The target is a bacterial protein containing a SiaC family regulatory phosphoprotein domain, and the sequence used here may cover only that domain. The site of interest is a surface of helices and adjoining loops, and the binder is a helical minibinder of 63 residues.

Target sequence: MDNLIIEATRSSPAIQFDADRHYLSICGESYPENAAAFYAPVFAWLKAFLAGLNDPATAVQVNLEIRYLNSSSTKVMLNFLDLLEQAAQDGKQIRVHWFYDPDNEAVLECGQDFSEELQALTFKLVEKG

Starting binder: GIIDEQYAAYEELLEGLDDRAFVKLYPILRRVRRMSTAAEARAVFREIDARVAEYFREVDAAR

The two are predicted to dock like this:
């Protein structure tokens, strides 16, 4: 399947999803005017990618470096993590790294709060630096 | 159903708070999606009520 590459803007993050490397990256700030429209191709890609993961030994790395989320993006990100959590419960090996700047306590707390719902998904808080 | 209507009402309530409060409280509301009984769902709604009340007390104490 093709990779998904979306360039960052002032209000939306960069998306770099690489199917062959099993590497997914979201980086930047997220307060797009229409979060549903911006993230629709992201969810479509992720669902197709996860459905094609047939080898349980294949590991997927997900790097999330999001410096700011408005409320609509927060809902989207939680739904994104739900899909990863369900895949992990189904036996797929998925590791999420949540990057935070030590000077940005709000992003650290956001990652901590998001991780509280996760059971099977490996979710690691990673200090930038 | 009634639980669905309550969920939507609480979602709207939380969307009226600032983004940081939303980040803290919305994951709690989402637990309703995993509850199998109305009693469990209502317990989550009561927890949201308590936390929203705490949020407003902290806002009032700050200014």
């Amino acid at each position: 399947m093709d990779n998904l590459i979306i360039e960052a803007t002032r209000s939306s993050p960069a998306i770099q999803f690489d199917a062959d490397r099993h590497y997914l990256s979201i980086c930047g700030e997220s307060y797009p005017e229409n979060a549903a429209a911006f993230y629709a191709p992201v969810f479509a890609w992720l669902k197709a990618f996860l459905a094609g993961l047939n080898d349980p030994a294949t590991a997927v790395q997900v790097n999330l470096e999001i410096r700011y989320l408005n409320s609509s993006s927060t809902k989207v990100m939680l739904n994104f993590l739900d899909l990863l959590e369900q895949a992990a419960q189904d036996g797929k090996q998925i590791r999420v790294h949540w990057f935070y700047d030590p000077d940005n306590e709000a992003v650290l707390e956001c990652g901590q709060d998001f991780s509280e719902e996760l059971q099977a998904l490996t979710f690691k808080l990673v200090e930038k630096g | 159903g009634i639980i669905d209507e309550q969920y939507a009402a609480y979602e709207e309530l939380l969307e009226g708070l600032d983004d940081r409060a939303f980040v803290k409280l919305y994951p709690i509301l989402r637990r309703v999606r995993r509850m199998s009984t109305a009693a469990e769902a209502r317990a989550v709604f009561r927890e949201i009520d308590a936390r929203v009340a705490e949020y407003f007390r902290e806002v009032d104490a700050a200014r």

Every structure and outcome described here is predicted by computation, and none has been measured. Each mutant is made from the working design, the best so far, and compared with it. At the outset that is the starting binder, which cannot be placed reliably on the target.

The first mutant combines R30V and R33Y, and the modelled interface deteriorates. Both mutations remove a positive charge from the binder's second helix. Neither version has a trustworthy pose, so contacts cannot explain the difference, and the starting binder stays.

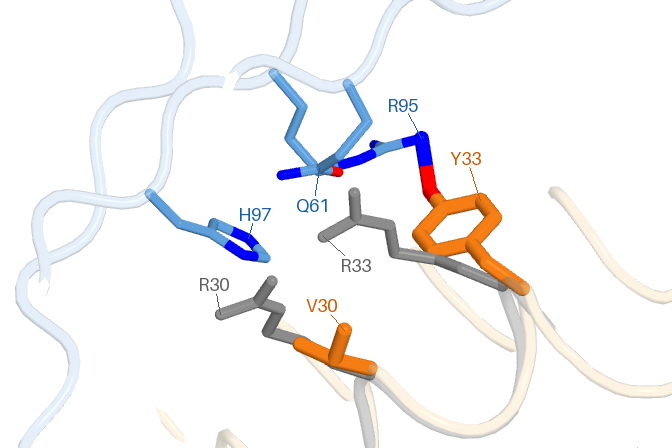
R30V and R33Y near target Gln61, Arg95 and His97, with the old binder laid onto the new pose, old side chains in gray, new ones in orange and target residues in blue. Throughout, dashed lines are the polar contacts of just the one model drawn; only those that persist from model to model count as bonds in the text.

With V23T and M35A, the modelled interface improves greatly. A defined pose emerges in which the binder's Thr23, on the second helix, hydrogen-bonds to target Thr74 and rests against Thr74 and Cys110. Threonine is close to valine in shape but adds a hydroxyl, which may suit this partly polar spot. Ala35, in a binder loop, makes no lasting contact, though it could act indirectly, so neither mutation can take sole credit. This becomes the working design.

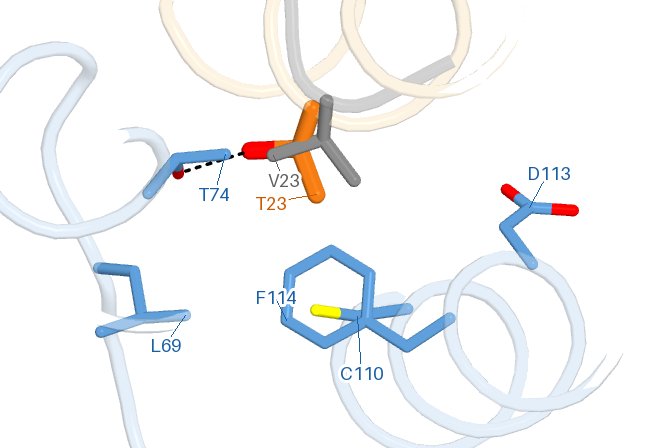
V23T with target Leu69, Thr74, Cys110, Asp113 and Phe114.

R20Q and F22L together make the modelled interface deteriorate sharply. In the working design, the binder's Arg20 lies against target Ala106 and forms a salt bridge with Glu109, while its Phe22 covers target Ser71, Thr74 and Lys75. Glutamine lacks the charge and leucine the broad ring. Either loss could explain why the pose becomes uncertain, and the pair is dropped.

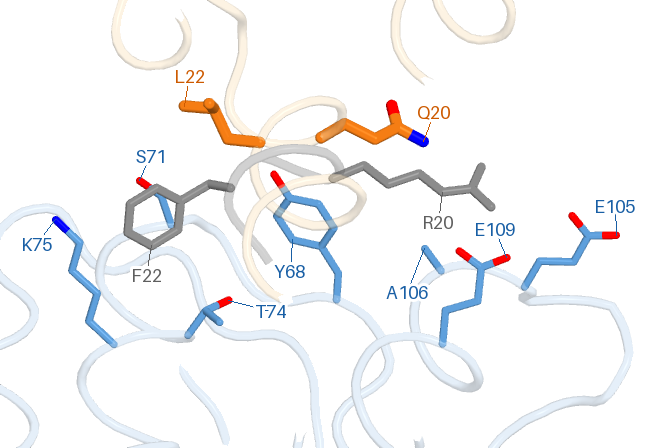
R20Q and F22L with target Tyr68, Ser71, Thr74, Lys75, Glu105, Ala106 and Glu109.

The next mutant carries F22Y and Y26F, and the modelled interface deteriorates severely. In effect, a hydroxyl moves between neighbouring rings on the second helix: from Tyr26, which leans on target Lys75 and Leu78, to position 22. The new hydroxyl may be hard to accommodate, or the old one may be useful. With no reliable pose left, the cause is unresolved, and both original rings stay.

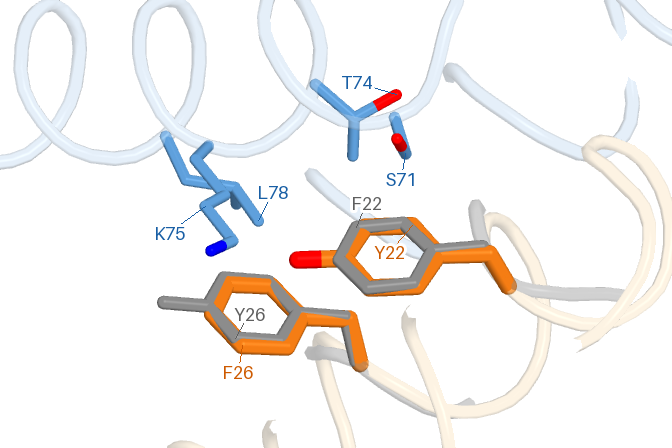
F22Y and Y26F with target Ser71, Thr74, Lys75 and Leu78, the variant laid onto the earlier design's pose.

P27V, made alone, improves the modelled interface. The binder's Pro27 sat against target Leu78, Phe114 and Glu117, whereas Val27 meets Leu78, Asp113 and Glu117. Valine keeps a compact nonpolar side chain here and restores the backbone NH that proline lacks, plausibly making the second helix more regular. The gain comes even though binder Asp19 loses its contacts with target Asn70 and Ser71, and Thr23 its hydrogen bond to Thr74. Val27 joins the working design.

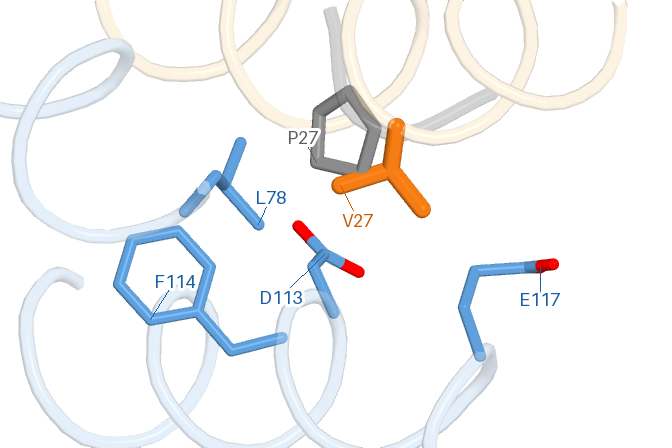
P27V with target Leu78, Asp113, Phe114 and Glu117.

After R33L, the modelled interface is essentially unchanged. The binder's Arg33 only grazed target Asn79, and leucine makes no lasting contact, while binder Arg30 picks up a hydrogen bond to Asn79. Position 33 appears peripheral, and the mutation is not kept.

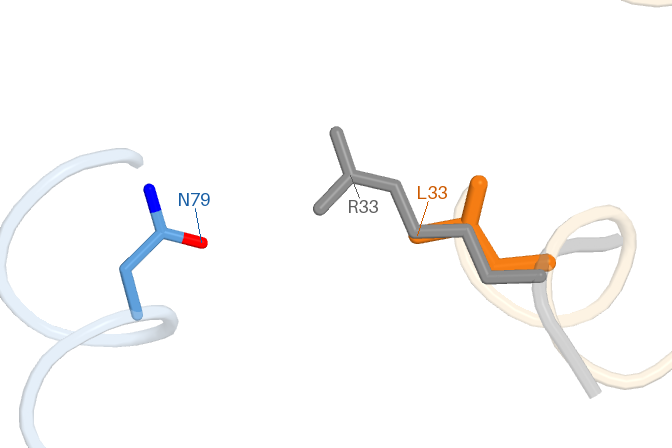
R33L with target Asn79.

Pairing F22M with R31H causes the modelled interface to deteriorate heavily. Flexible methionine replaces the ring over target Ser71, Thr74 and Lys75. Histidine, shorter and mostly neutral, replaces the second-helix arginine that paired with target Glu117. Either could account for the loss of a dependable pose, and both are discarded.

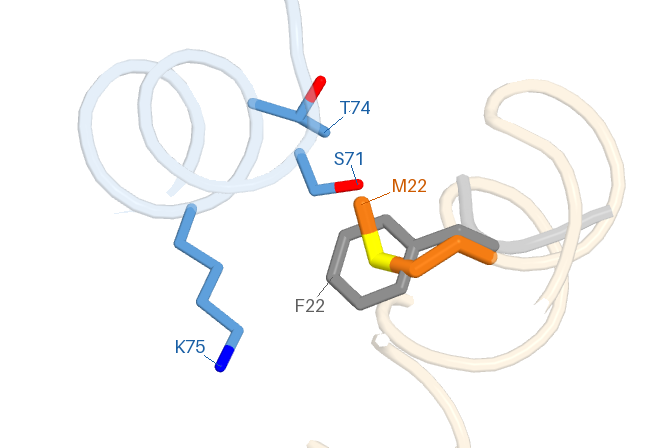
F22M with target Ser71, Thr74 and Lys75.

Under R30E and R31A, the modelled interface deteriorates drastically. The binder's Arg30 had lain along target Leu78 and formed a salt bridge with Asp82. Glutamate would bring a like charge toward that aspartate, and alanine at 31 cannot pair with target Glu117. The binder no longer settles in a clear position, probably because its charges match this acidic surface poorly. Both arginines stay.

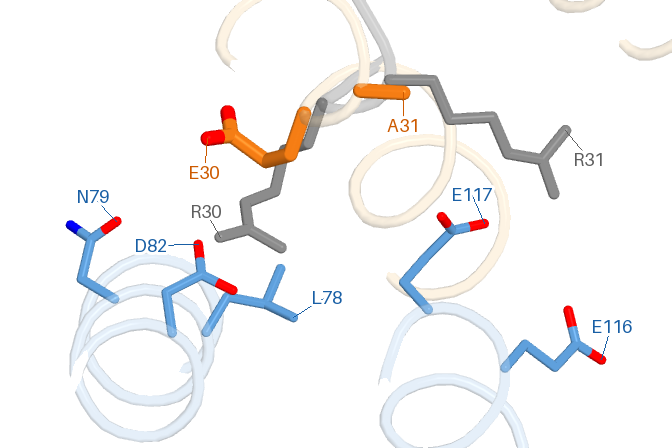
R30E and R31A with target Leu78, Asn79, Asp82, Glu116 and Glu117.

R20K and R34H come next, and the modelled interface deteriorates. The binder's Lys20 keeps the salt bridge with target Glu109 but gives up the contact with Ala106. His34, farther along the same helix, loses arginine's salt bridge with target Glu117. Binder Lys24 also parts from Glu109, although Arg30 gains a hydrogen bond to Asn79. Reduced charge pairing is a likely cause, and the mutant is set aside.

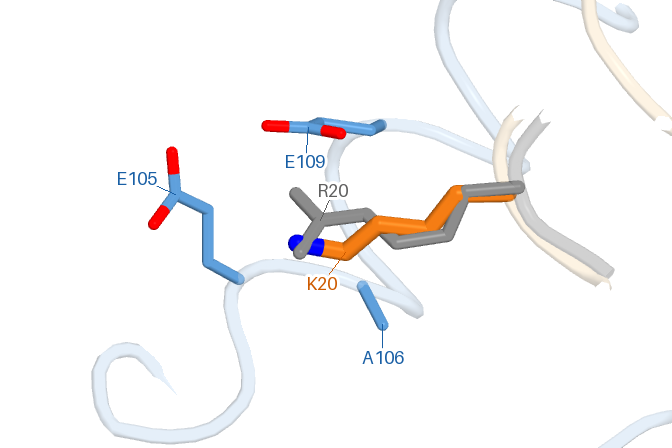
R20K with target Glu105, Ala106 and Glu109.

On the binder's first helix, E11Y and E15A make the modelled interface deteriorate markedly. Both glutamates formed salt bridges with target Lys75. Tyr11 still touches that lysine but offers no charge, and Ala15 makes no lasting contact. Binder Phe22 also loses touch with Lys75, while Asp19 gains a hydrogen bond to Ser71. The acids may both balance the lysine and hold it beside the ring, and they are retained.

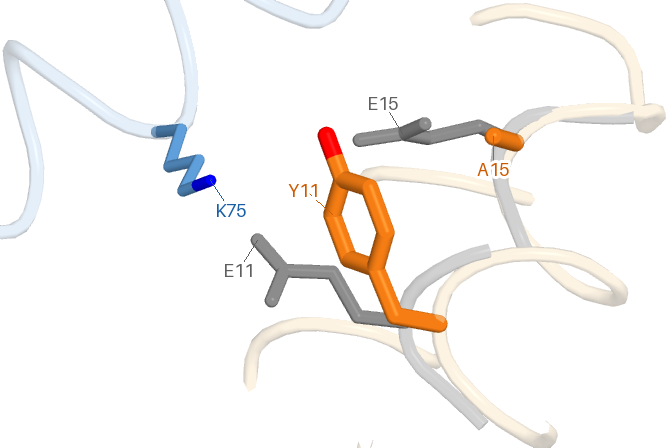
E11Y and E15A with target Lys75.

With R30L alone, the modelled interface deteriorates steeply. Leucine could in principle sit against target Leu78, but it cannot replace the salt bridge with Asp82, and the pose becomes unreliable. This isolated change suggests that the position needs arginine's charge and reach as well as its hydrocarbon stem. Arg30 stays.

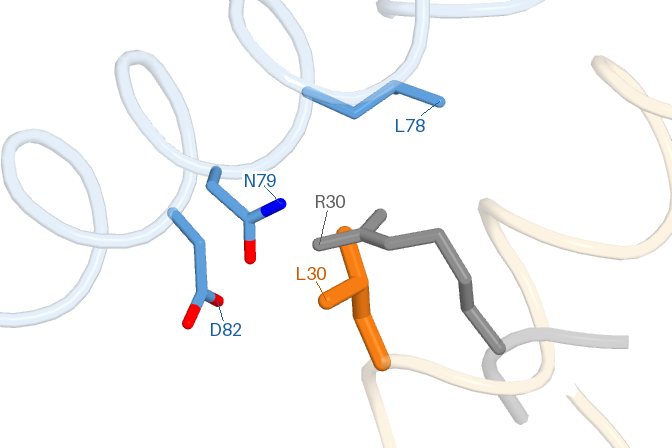
R30L with target Leu78, Asn79 and Asp82.

When E11P is joined by K24E, the modelled interface deteriorates badly. Proline removes a partner of target Lys75 and may distort the first helix. On the second, glutamate reverses the charge of a lysine that paired with target Glu109 and Asp113. Either could explain why no convincing pose remains, and neither is kept.

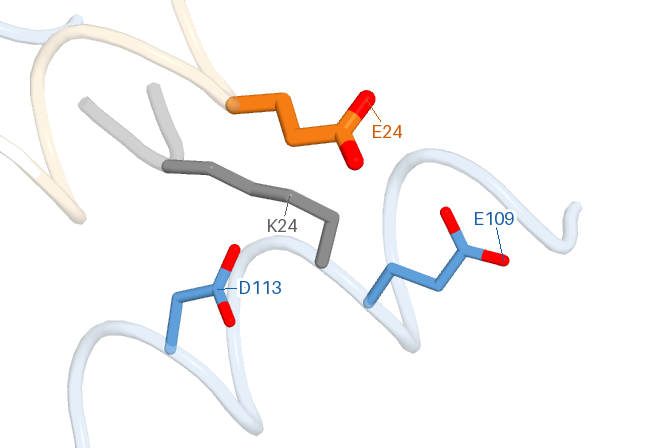
K24E with target Glu109 and Asp113.

D4E leaves the modelled interface about the same. Neither acid makes lasting contact with the target from this spot early in the first helix, so the extra length has little to act on. Asp4 remains.

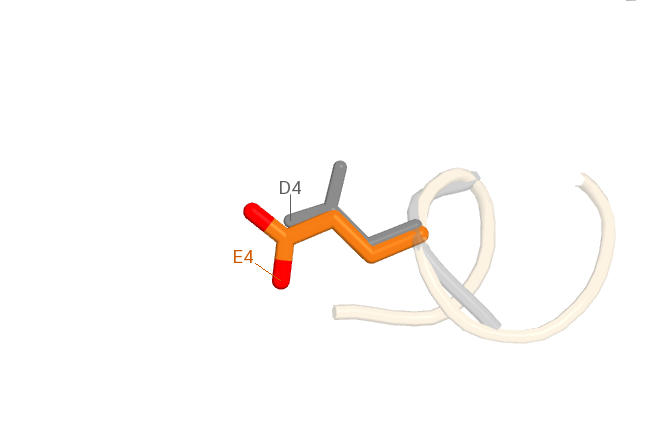
D4E, with no target residue close enough to be drawn.

With T23A and I28L, the modelled interface holds roughly level. The binder's Thr23 nestled among target Thr74, Cys110, Asp113 and Phe114, while alanine merely brushes Thr74. Position 28 stays clear of the target with either side chain. Elsewhere the binder loses the salt bridges from Lys24 to Asp113 and from Arg31 to Glu117, but Asp19 now touches target Asn70, Val27 touches Phe114 and Arg30 touches Glu117. These shifts may offset one another, and threonine's hydroxyl seems dispensable here. The working design is unchanged.

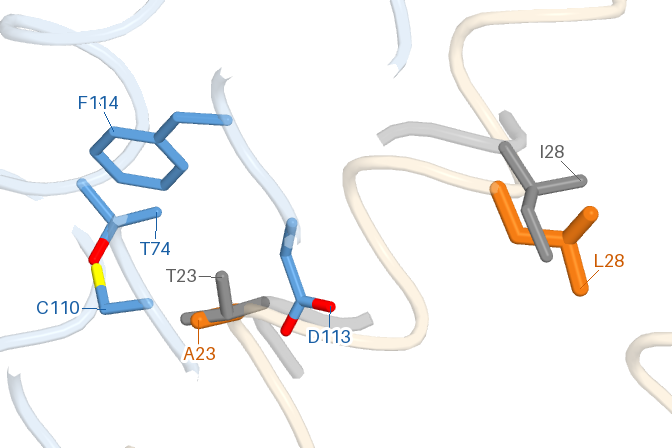
T23A and I28L with target Thr74, Cys110, Asp113 and Phe114.

Combining D19H with K24Y makes the modelled interface deteriorate strongly. On the second helix, His19 keeps aspartate's hydrogen bond to target Tyr68 and also lies against that residue. Tyr24, however, scarcely reaches target Asp113 and forfeits lysine's salt bridges with it and Glu109, while binder Arg20 slips off Ala106. The contacts point toward the lost charge at 24, although the mutations are not separated. Both are dropped.

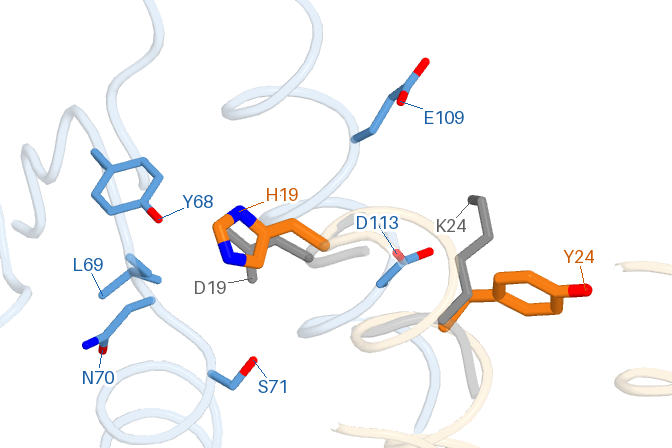
D19H and K24Y with target Tyr68, Leu69, Asn70, Ser71, Glu109 and Asp113.

The modelled interface improves with D19E and F56Y. The binder's Glu19 preserves the hydrogen bond to target Tyr68 and, being longer than aspartate, also rests against it. Position 56, on the third helix, has no lasting target contact before or after. Glu19 offers the more visible explanation, but histidine made similar contacts in a mutant that fared poorly, and Tyr56 may help indirectly. Both enter the working design.

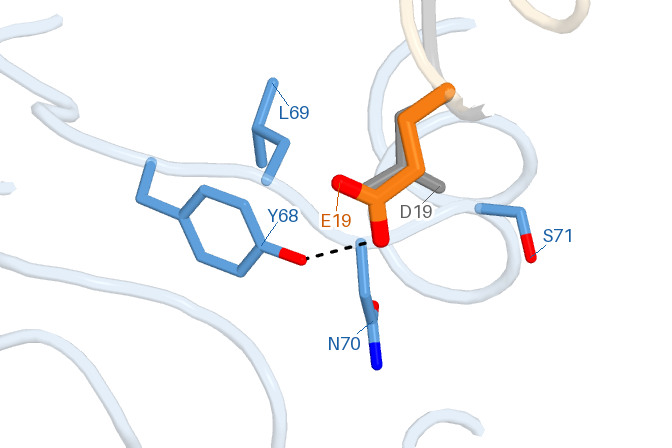
D19E with target Tyr68, Leu69, Asn70 and Ser71.

A38E makes no appreciable difference to the modelled interface. Neither alanine nor glutamate engages the target from this third-helix position, and the mutation is not kept.

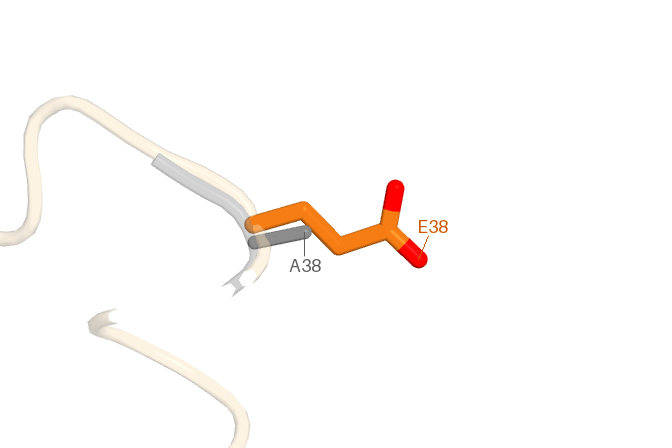
A38E, with no target residue close enough to be drawn.

The best design overall carries D19E, V23T, P27V, M35A and F56Y. Its modelled interface is far better than that of the starting binder and is predicted with confidence.

Final binder: GIIDEQYAAYEELLEGLDERAFTKLYVILRRVRRASTAAEARAVFREIDARVAEYYREVDAAR

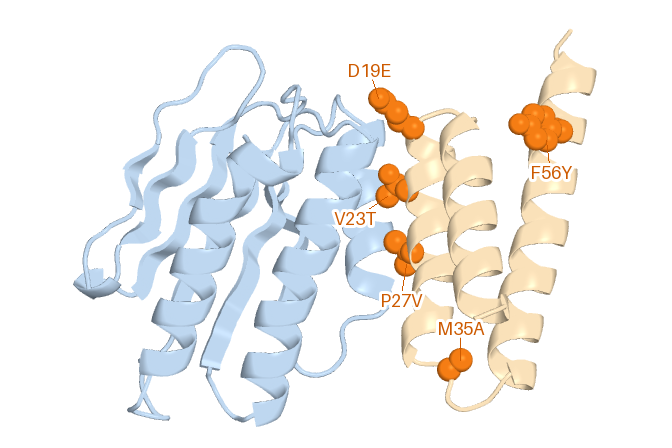
The whole final complex, with the target in pale blue, the binder in pale orange and side chains that differ from the start as orange spheres.

The predictions favor a binder whose second helix lays a mostly nonpolar face over target Thr74, Lys75, Leu78, Cys110 and Phe114. That face has the rings of Phe22 and Tyr26, a small residue such as threonine at 23, and valine in preference to proline at 27. Around it, they favor long, positively charged side chains facing the target's acids: Arg20 to Glu109, Lys24 to Glu109 and Asp113, Arg30 to Asp82, and Arg31 and Arg34 to Glu117. The target's Lys75 calls for the opposite charge, supplied by binder Glu11 and Glu15, while binder Glu19 hydrogen-bonds to the loop residue Tyr68.

The changes to avoid in these models are neutralizing or reversing those paired charges and altering the rings at 22 and 26. The evidence is clearest for Arg30, since the others were changed only in pairs. Binder positions 4, 28, 33 and 38 appear tolerant, but the substitutions tried there bring no predicted gain.